Client: My target is an SH3b domain-containing protein from Novosphingobium: MVGRMIKLISKQSLAVMLAGASVAPVQAASDPAFPSWRSLRDPVVNMRVGPGEDYAIRFVYHRQNLPIKVLRLYQGWYLVEDPDGARGWMNARFVNKTPTAILRGKGAVEMHAGPAQGSALLWKLAPGNVGRVGPCQQGWCEFTLEARKGFVPQDRIWGPGAQ

The starting design is an 81-residue minibinder: MKFLFDNYYKEDPDEPTTGLGDMSDEEFKKFVEKRLKEVIEGVKMSEEEKKEAKKEAMEYFKKVREDERKNKDYYEKKRKR

Structure prediction before any mutation:
């Protein structure tokens, strides 16, 4: 029993632990982990010109949950791109995995009750609204602004699910 | 149905008046008007909707501005970190 449990644990540890235990190193080293979507954890976050606190601050961001595109990881710092295409380095401690998107494009973004233009229109949203983004289907993504939930056109988001 | 305004603010610490808290009232109003124009470009709106969008934009940026003024030492330290 002990020998079979050790082999099973070792085999499961090798296969599952290589998949599970190597999730971090394989995803960090060989996985197409980048680009990846993240968001700002804190209401105020610095972007710097380099990966360290000794580098000058390029921008100071004032928006919790702002989506960002992470391009690299270096020693606890992310190289990120903001919704305007500006790039710089953020301390990873100020970055979360919360799936958020910012609304983009010209004109009002319509939020509907379902993933179809024919479903009830709930809200007209300005471009620039930031909310949690959920699954996309049929060209529409679930989108949540605090207590308001609905579907927005997939081609109007910048964040997870963006095409 | 409501038109909801939201956005984000990105300050450049190398410009003399980049913080909303450091702006004069005139500079602040011009900033808000410019940002609002950028956000609503191409949006068909009634005059009532335009008035409400301007009010919402002013309220948003005023909150950011007041927070910066109230916590000036914090933001100056954060910019220099």
């Amino acid at each position: 029993m002990v020998g079979r449990m050790i082999k099973l644990i070792s085999k499961q540890s090798l296969a599952v632990m290589l998949a599970g235990a190597s999730v971090a190193p394989v995803q960090a080293a060989s996985d197409p982990a980048f680009p990846s979507w993240r968001s700002l954890r804190d209401p105020v976050v610095n972007m710097r010109v380099g990966p360290g606190e000794d580098y000058a601050i390029r921008f100071v961001y004032h928006r919790q949950n702002l989506p960002i595109k992470v391009l690299r990881l270096y020693q606890g710092w992310y190289l990120v791109e903001d919704p305007d295409g500006a790039r710089g380095w953020m301390n990873a401690r100020f970055v979360n995995k919360t799936p958020t998107a910012i609304l983009r494009g010209k004109g009002a973004v319509e939020m509907h009750a379902g993933p179809a233009q024919g479903s009830a229109l709930l809200w007209k949203l300005a471009p620039g609204n930031v909310g949690r983004v959920g699954p996309c289907q049929q060209g529409w993504c679930e989108f949540t602004l605090e207590a308001r939930k609905g579907f927005v056109p997939q081609d109007r988001i910048w964040g997870p699910g963006a095409q | 149905m409501k038109f909801l305004f939201d956005n984000y603010y990105k300050e450049d610490p190398d410009e003399p008046t980049t913080g909303l808290g450091d702006m004069s009232d005139e500079e602040f109003k011009k900033f808000v008007e410019k940002r609002l124009k950028e956000v609503i470009e191409g949006v068909k709106m009634s005059e009532e909707e335009k008035k409400e969008a301007k009010k919402e934009a002013m309220e948003y940026f005023k909150k950011v501005r007041e927070d910066e003024r109230k916590n000036k030492d914090y933001y100056e330290k954060k910019r220099k970190r």

How does it sit?

Consultant: All structures and binding outcomes here are computed predictions, not measurements. The binder's N-terminal loop lies along the target. Binder L4 makes backbone hydrogen bonds with target K124 and A126, as do binder Y9 with target H62 and binder E11 with target V60. Binder Y8 fills a pocket lined by target Y61, R63, L66, P83 and I102. The two helices add lighter contacts.

Client: Binder M1 rests against target L121 through K124. What's the likely effect of M1L?

Consultant: Likely no real change, so the start remains the running best. The pose shifts and leucine only grazes target K124, suggesting that methionine's contacts matter little.

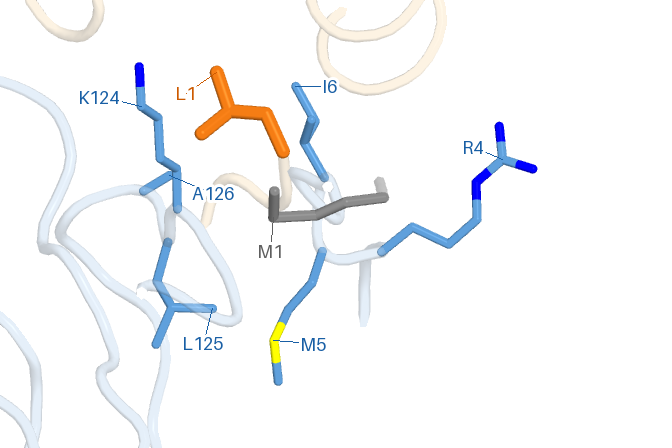
M1L near target K124 and A126, with the old binder laid onto the new pose (old side chain gray, new orange, target residues blue). Each close-up shows one of several predicted models, with close polar atoms joined by dashes; the text counts only contacts that most of the models share.

Client: Binder D12 touches target F59, and binder Y75 touches target V44. What is the expected outcome of D12E/Y75W?

Consultant: Probably diminished binding. No reliable pose emerges, so contacts cannot say which larger side chain is responsible.

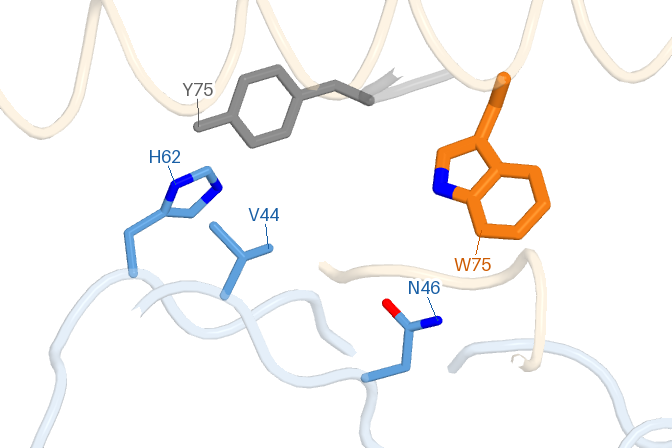
Y75W laid onto the earlier pose, near target V44, N46 and H62.

Client: Binder F5 grazes target A126 and N129, and binder N7 lies against target G128. Does F5N/N7T reduce affinity?

Consultant: Yes, predicted affinity decreases. The binder's placement becomes uncertain, and neither replacement can be singled out.

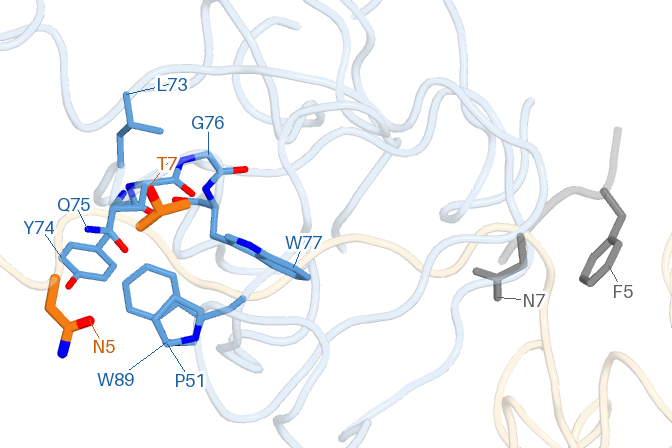
F5N/N7T laid onto the earlier pose, with target Y74, W77 and W89.

Client: Binder K10 lies against target F59 and Y61 and forms salt bridges with D82 and D84. Does K10R weaken or strengthen the grip?

Consultant: Neither, the modelled grip is essentially unchanged. Arginine keeps both aromatic contacts and the D82 bridge, so either long, positive side chain seems to serve.

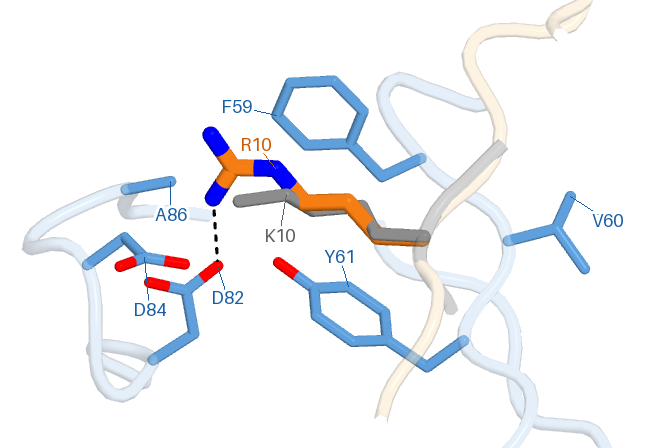
K10R among target F59, Y61, D82 and D84.

Client: Binder P13 touches target I57. Would the design bind better or worse after P13W?

Consultant: Neither, it is expected to be similar. Tryptophan keeps I57, reaches target V60 and makes a backbone hydrogen bond with target R58. Binder L4 loses its bond to target K124, perhaps offsetting those gains.

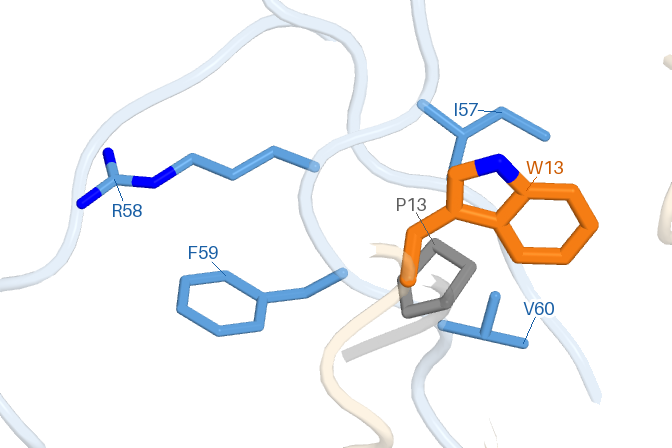
P13W beside target I57, R58 and V60.

Client: Binder F3 contacts target K124 and A126. Binder D6 forms a salt bridge with target R63, touches N129 and bonds to the V130 backbone. What's the likely effect of F3I/D6Y?

Consultant: Likely no real change. Isoleucine keeps A126, while tyrosine contacts target L145 and hydrogen-bonds with N129 and E146. These may compensate for losing the salt bridge and binder L4's contact with target W123.

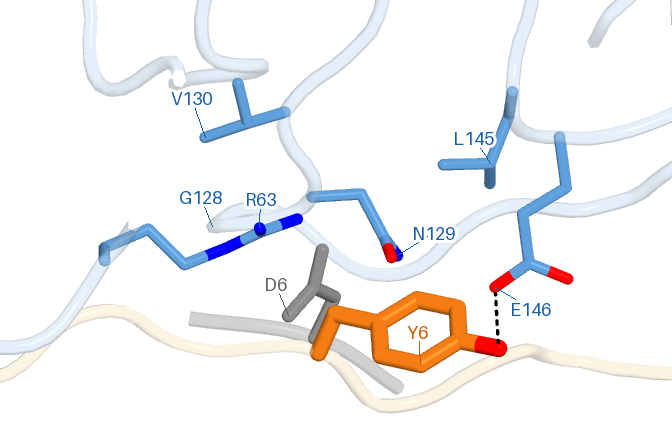
D6Y near target R63, N129, L145 and E146.

Client: Binder L4's side chain meets target W123, L125 and R148, while binder G19 has no lasting contact. What is the expected outcome of L4V/G19M?

Consultant: Probably greatly improved binding, and this becomes the running best. In a shifted pose, valine keeps leucine's contacts and adds target L145, while binder Y8 slips off target Y61 and P83. Valine favors an extended backbone, which may suit pairing with the target's strand. Methionine finds no steady partner, but its contribution cannot be separated.

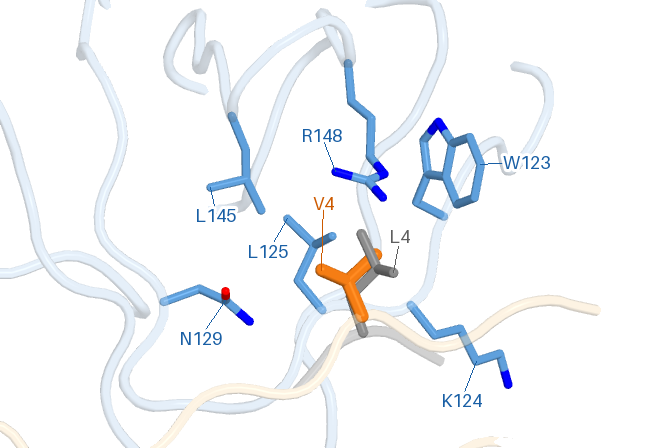
L4V among target W123, L125, L145 and R148.

Client: Binder F5 still grazes target A126 and N129, and binder E11 hydrogen-bonds with target V60 and H62. Does F5L/E11R reduce affinity?

Consultant: Yes, predicted affinity falls sharply. There is no dependable pose. Reversing the charge beside H62 is a plausible cause, though F5L may contribute.

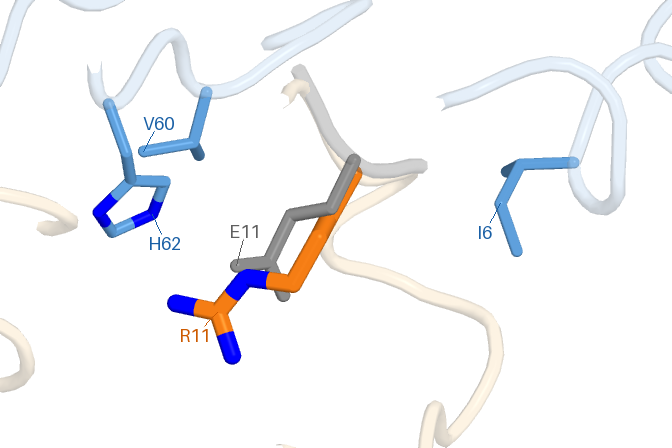
E11R with target I6, V60 and H62.

Client: Binder N7 now only brushes target R63. Does N7P weaken or strengthen the grip?

Consultant: It weakens the predicted grip greatly. Proline skims target I6 and R63, the pose shifts, and binder V4 loses its bond to target K124 and contact with L125. Proline's rigidity may disturb the loop in this sequence.

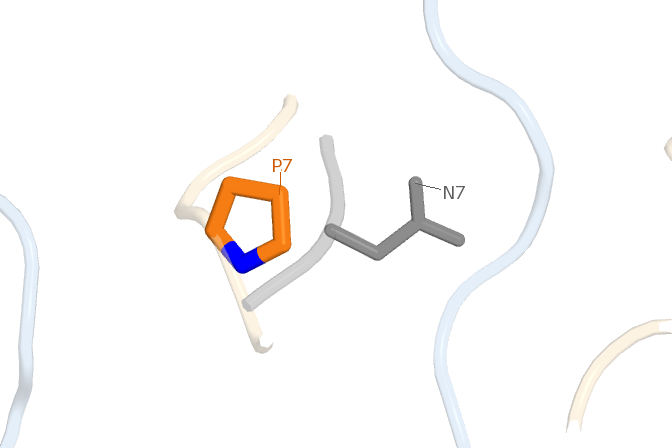
N7P, with the old binder laid onto the new pose and no target residue close enough to draw.

Client: Binder Y8 also just brushes target R63 now. Would binding be better or worse after Y8P?

Consultant: Better, by prediction, and Y8P joins the running best. Proline itself hardly touches R63, but binder N7 gains a hydrogen bond to it, and binder E11 and M19 settle against target V60 and H62, respectively. Proline probably helps by shaping the loop.

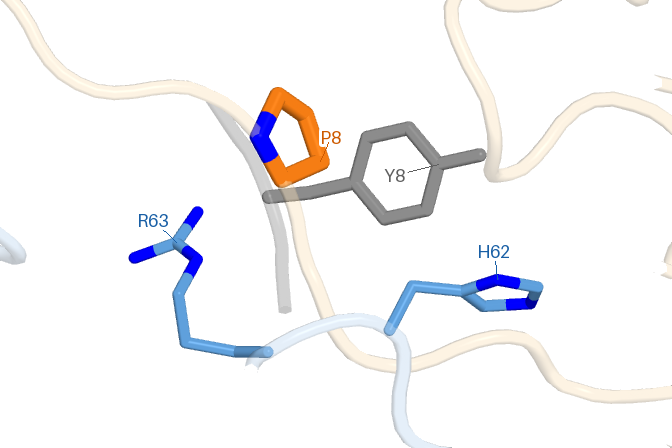
Y8P near target H62 and R63.

Client: On the helices, binder V39 touches target A126 and shares a backbone hydrogen bond with A108, while binder K78 touches target V44. What's the likely effect of V39L/K78R?

Consultant: Likely a large loss in binding. Arginine adds a salt bridge with target D42 and contacts with F94 and N46, and binder Y9 reaches target P83 and D84. Leucine touches A108 and A126 but loses the backbone bond. Its bulk may be the trouble, though the contacts explain so large a loss poorly.

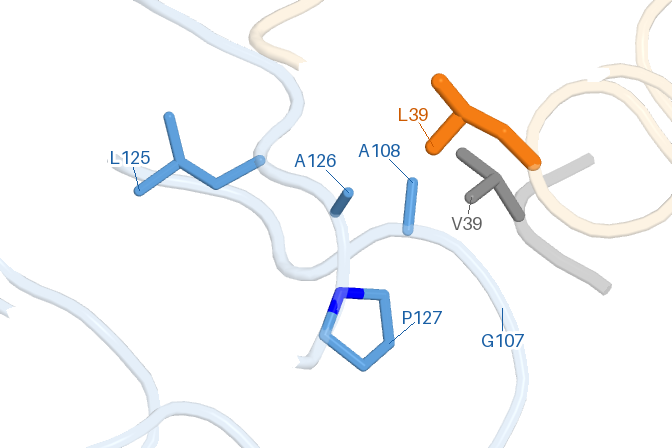
V39L near target G107, A108 and A126.

Client: Binder D6 rests on target G128 and N129, and binder N7 hydrogen-bonds with target R63. What is the expected outcome of D6A/N7P?

Consultant: Probably improved binding, so both enter the running best. Alanine keeps aspartate's contacts, and proline lies against R63 while retaining the backbone bond. Binder Y9 gains target P83 and D84, and binder E41 meets target K106. Since N7P alone fares badly before Y8P, its effect seems to depend on having A6, P8 or both as neighbors.

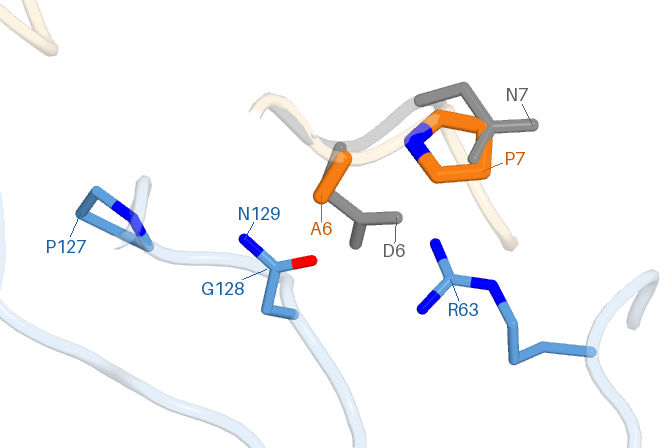
D6A/N7P beside target R63, G128 and N129.

Client: Binder D12 touches target F59, and binder Y74 skims target P43 and V44. Does D12E/Y74G reduce affinity?

Consultant: Yes, modelled affinity decreases. Glutamate keeps F59 and its neighbors gain contacts, while glycine has no stable contact and may loosen the second helix. D12E also appears in another weaker design, however, so it cannot be cleared.

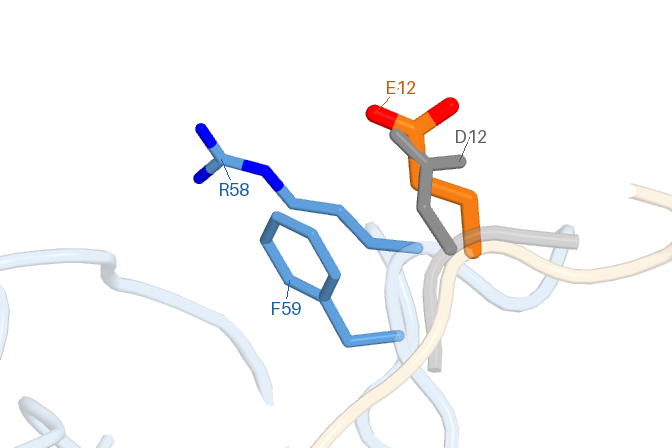
D12E beside target R58 and F59.

Client: Binder K2 only grazes target K124. Does K2Q weaken or strengthen the grip?

Consultant: Neither, the predicted grip holds steady, and K2 stays. Glutamine grazes K124 too, so the charge here seems unimportant.

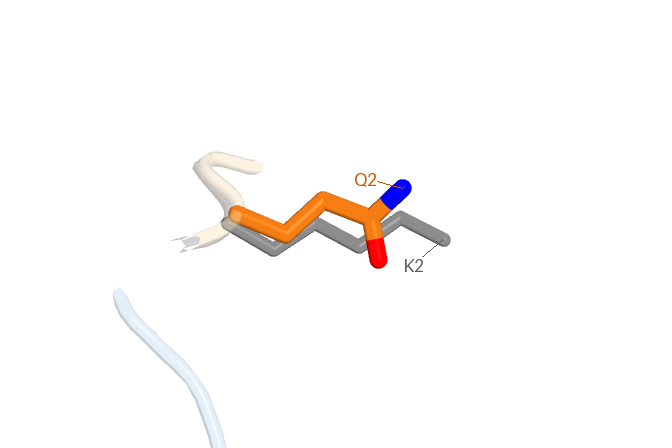
K2Q, with no target residue near enough to draw.

Client: Binder M1 touches target K124, and binder K10 retains its aromatic contacts and both salt bridges. Would binding be better or worse after M1E/K10Y?

Consultant: Far worse, the predictions say. Glutamate forms a salt bridge with K124 and touches target L121, but tyrosine merely brushes target V60 and Y61, and binder E11 loses its hydrogen bond to target H62. Removing the positive charge facing target D82 and D84 is the likeliest cause, though K10Y is not isolated.

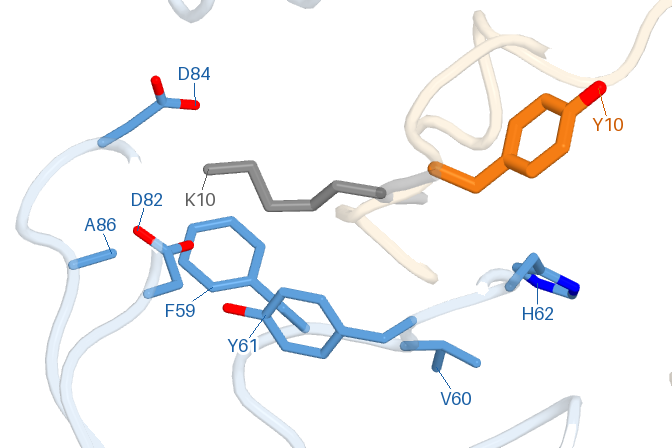
K10Y near target F59, Y61, D82 and D84.

Client: Binder A6 rests on target G128 and N129, and binder P8 skims target H62 and R63. What's the likely effect of A6T/P8Y?

Consultant: Likely a large loss in binding. Threonine hydrogen-bonds with N129, and tyrosine reclaims its starting pocket as the pose shifts. Binder P7 loses target R63, and binder Y9 loses target Y61, suggesting that the two tyrosines compete for one site.

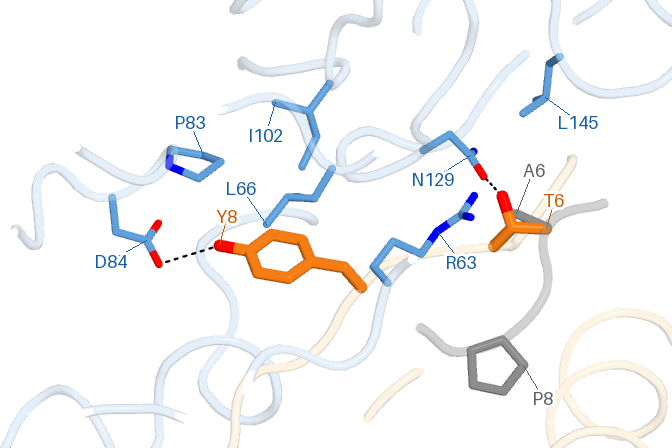
A6T/P8Y with target R63, L66, P83, D84 and N129.

Client: Which design is best overall?

Consultant: The one carrying L4V/D6A/N7P/Y8P/G19M, predicted to bind far better than the start, with a confidently modelled interface: MKFVFAPPYKEDPDEPTTMLGDMSDEEFKKFVEKRLKEVIEGVKMSEEEKKEAKKEAMEYFKKVREDERKNKDYYEKKRKR

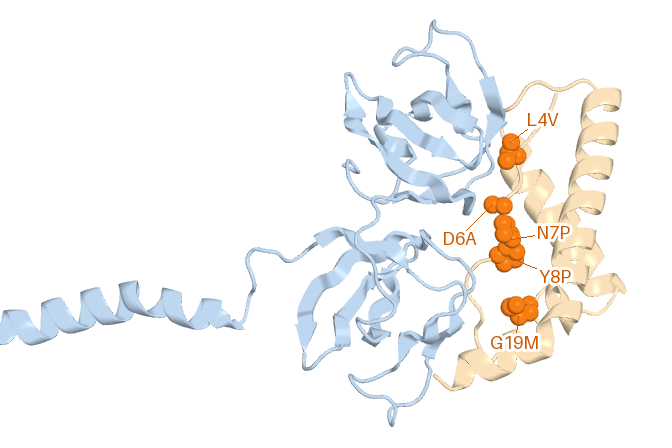
The final complex, with the target pale blue, the binder pale orange and side chains that differ from the start as orange spheres.

Client: What does this target want from a binder?

Consultant: The predictions favor an extended loop that pairs with the target's backbone. At binder position 4, that means a compact hydrophobic residue against target L125 and R148. A small residue at 6 with prolines at 7 and 8 appears to position binder Y9 in the pocket of target Y61, L66, P83 and I102, hydrogen-bonded to D84. Position 10 favors a long, positive side chain that crosses target F59 and Y61 to reach D82, and position 11 a glutamate beside target H62. Binder V39, Y75 and K78 add support from the helices, while positions 1, 2, 3 and 13 seem tolerant.

The predictions disfavor losing the charge at 10, reversing it at 11, restoring tyrosine at 8, enlarging those helix residues or putting glycine at 74, although each warning rests on paired replacements. They also disfavor proline at 7 between D6 and Y8. Added contacts alone do not ensure better predicted binding, and the loop's shape seems to matter at least as much.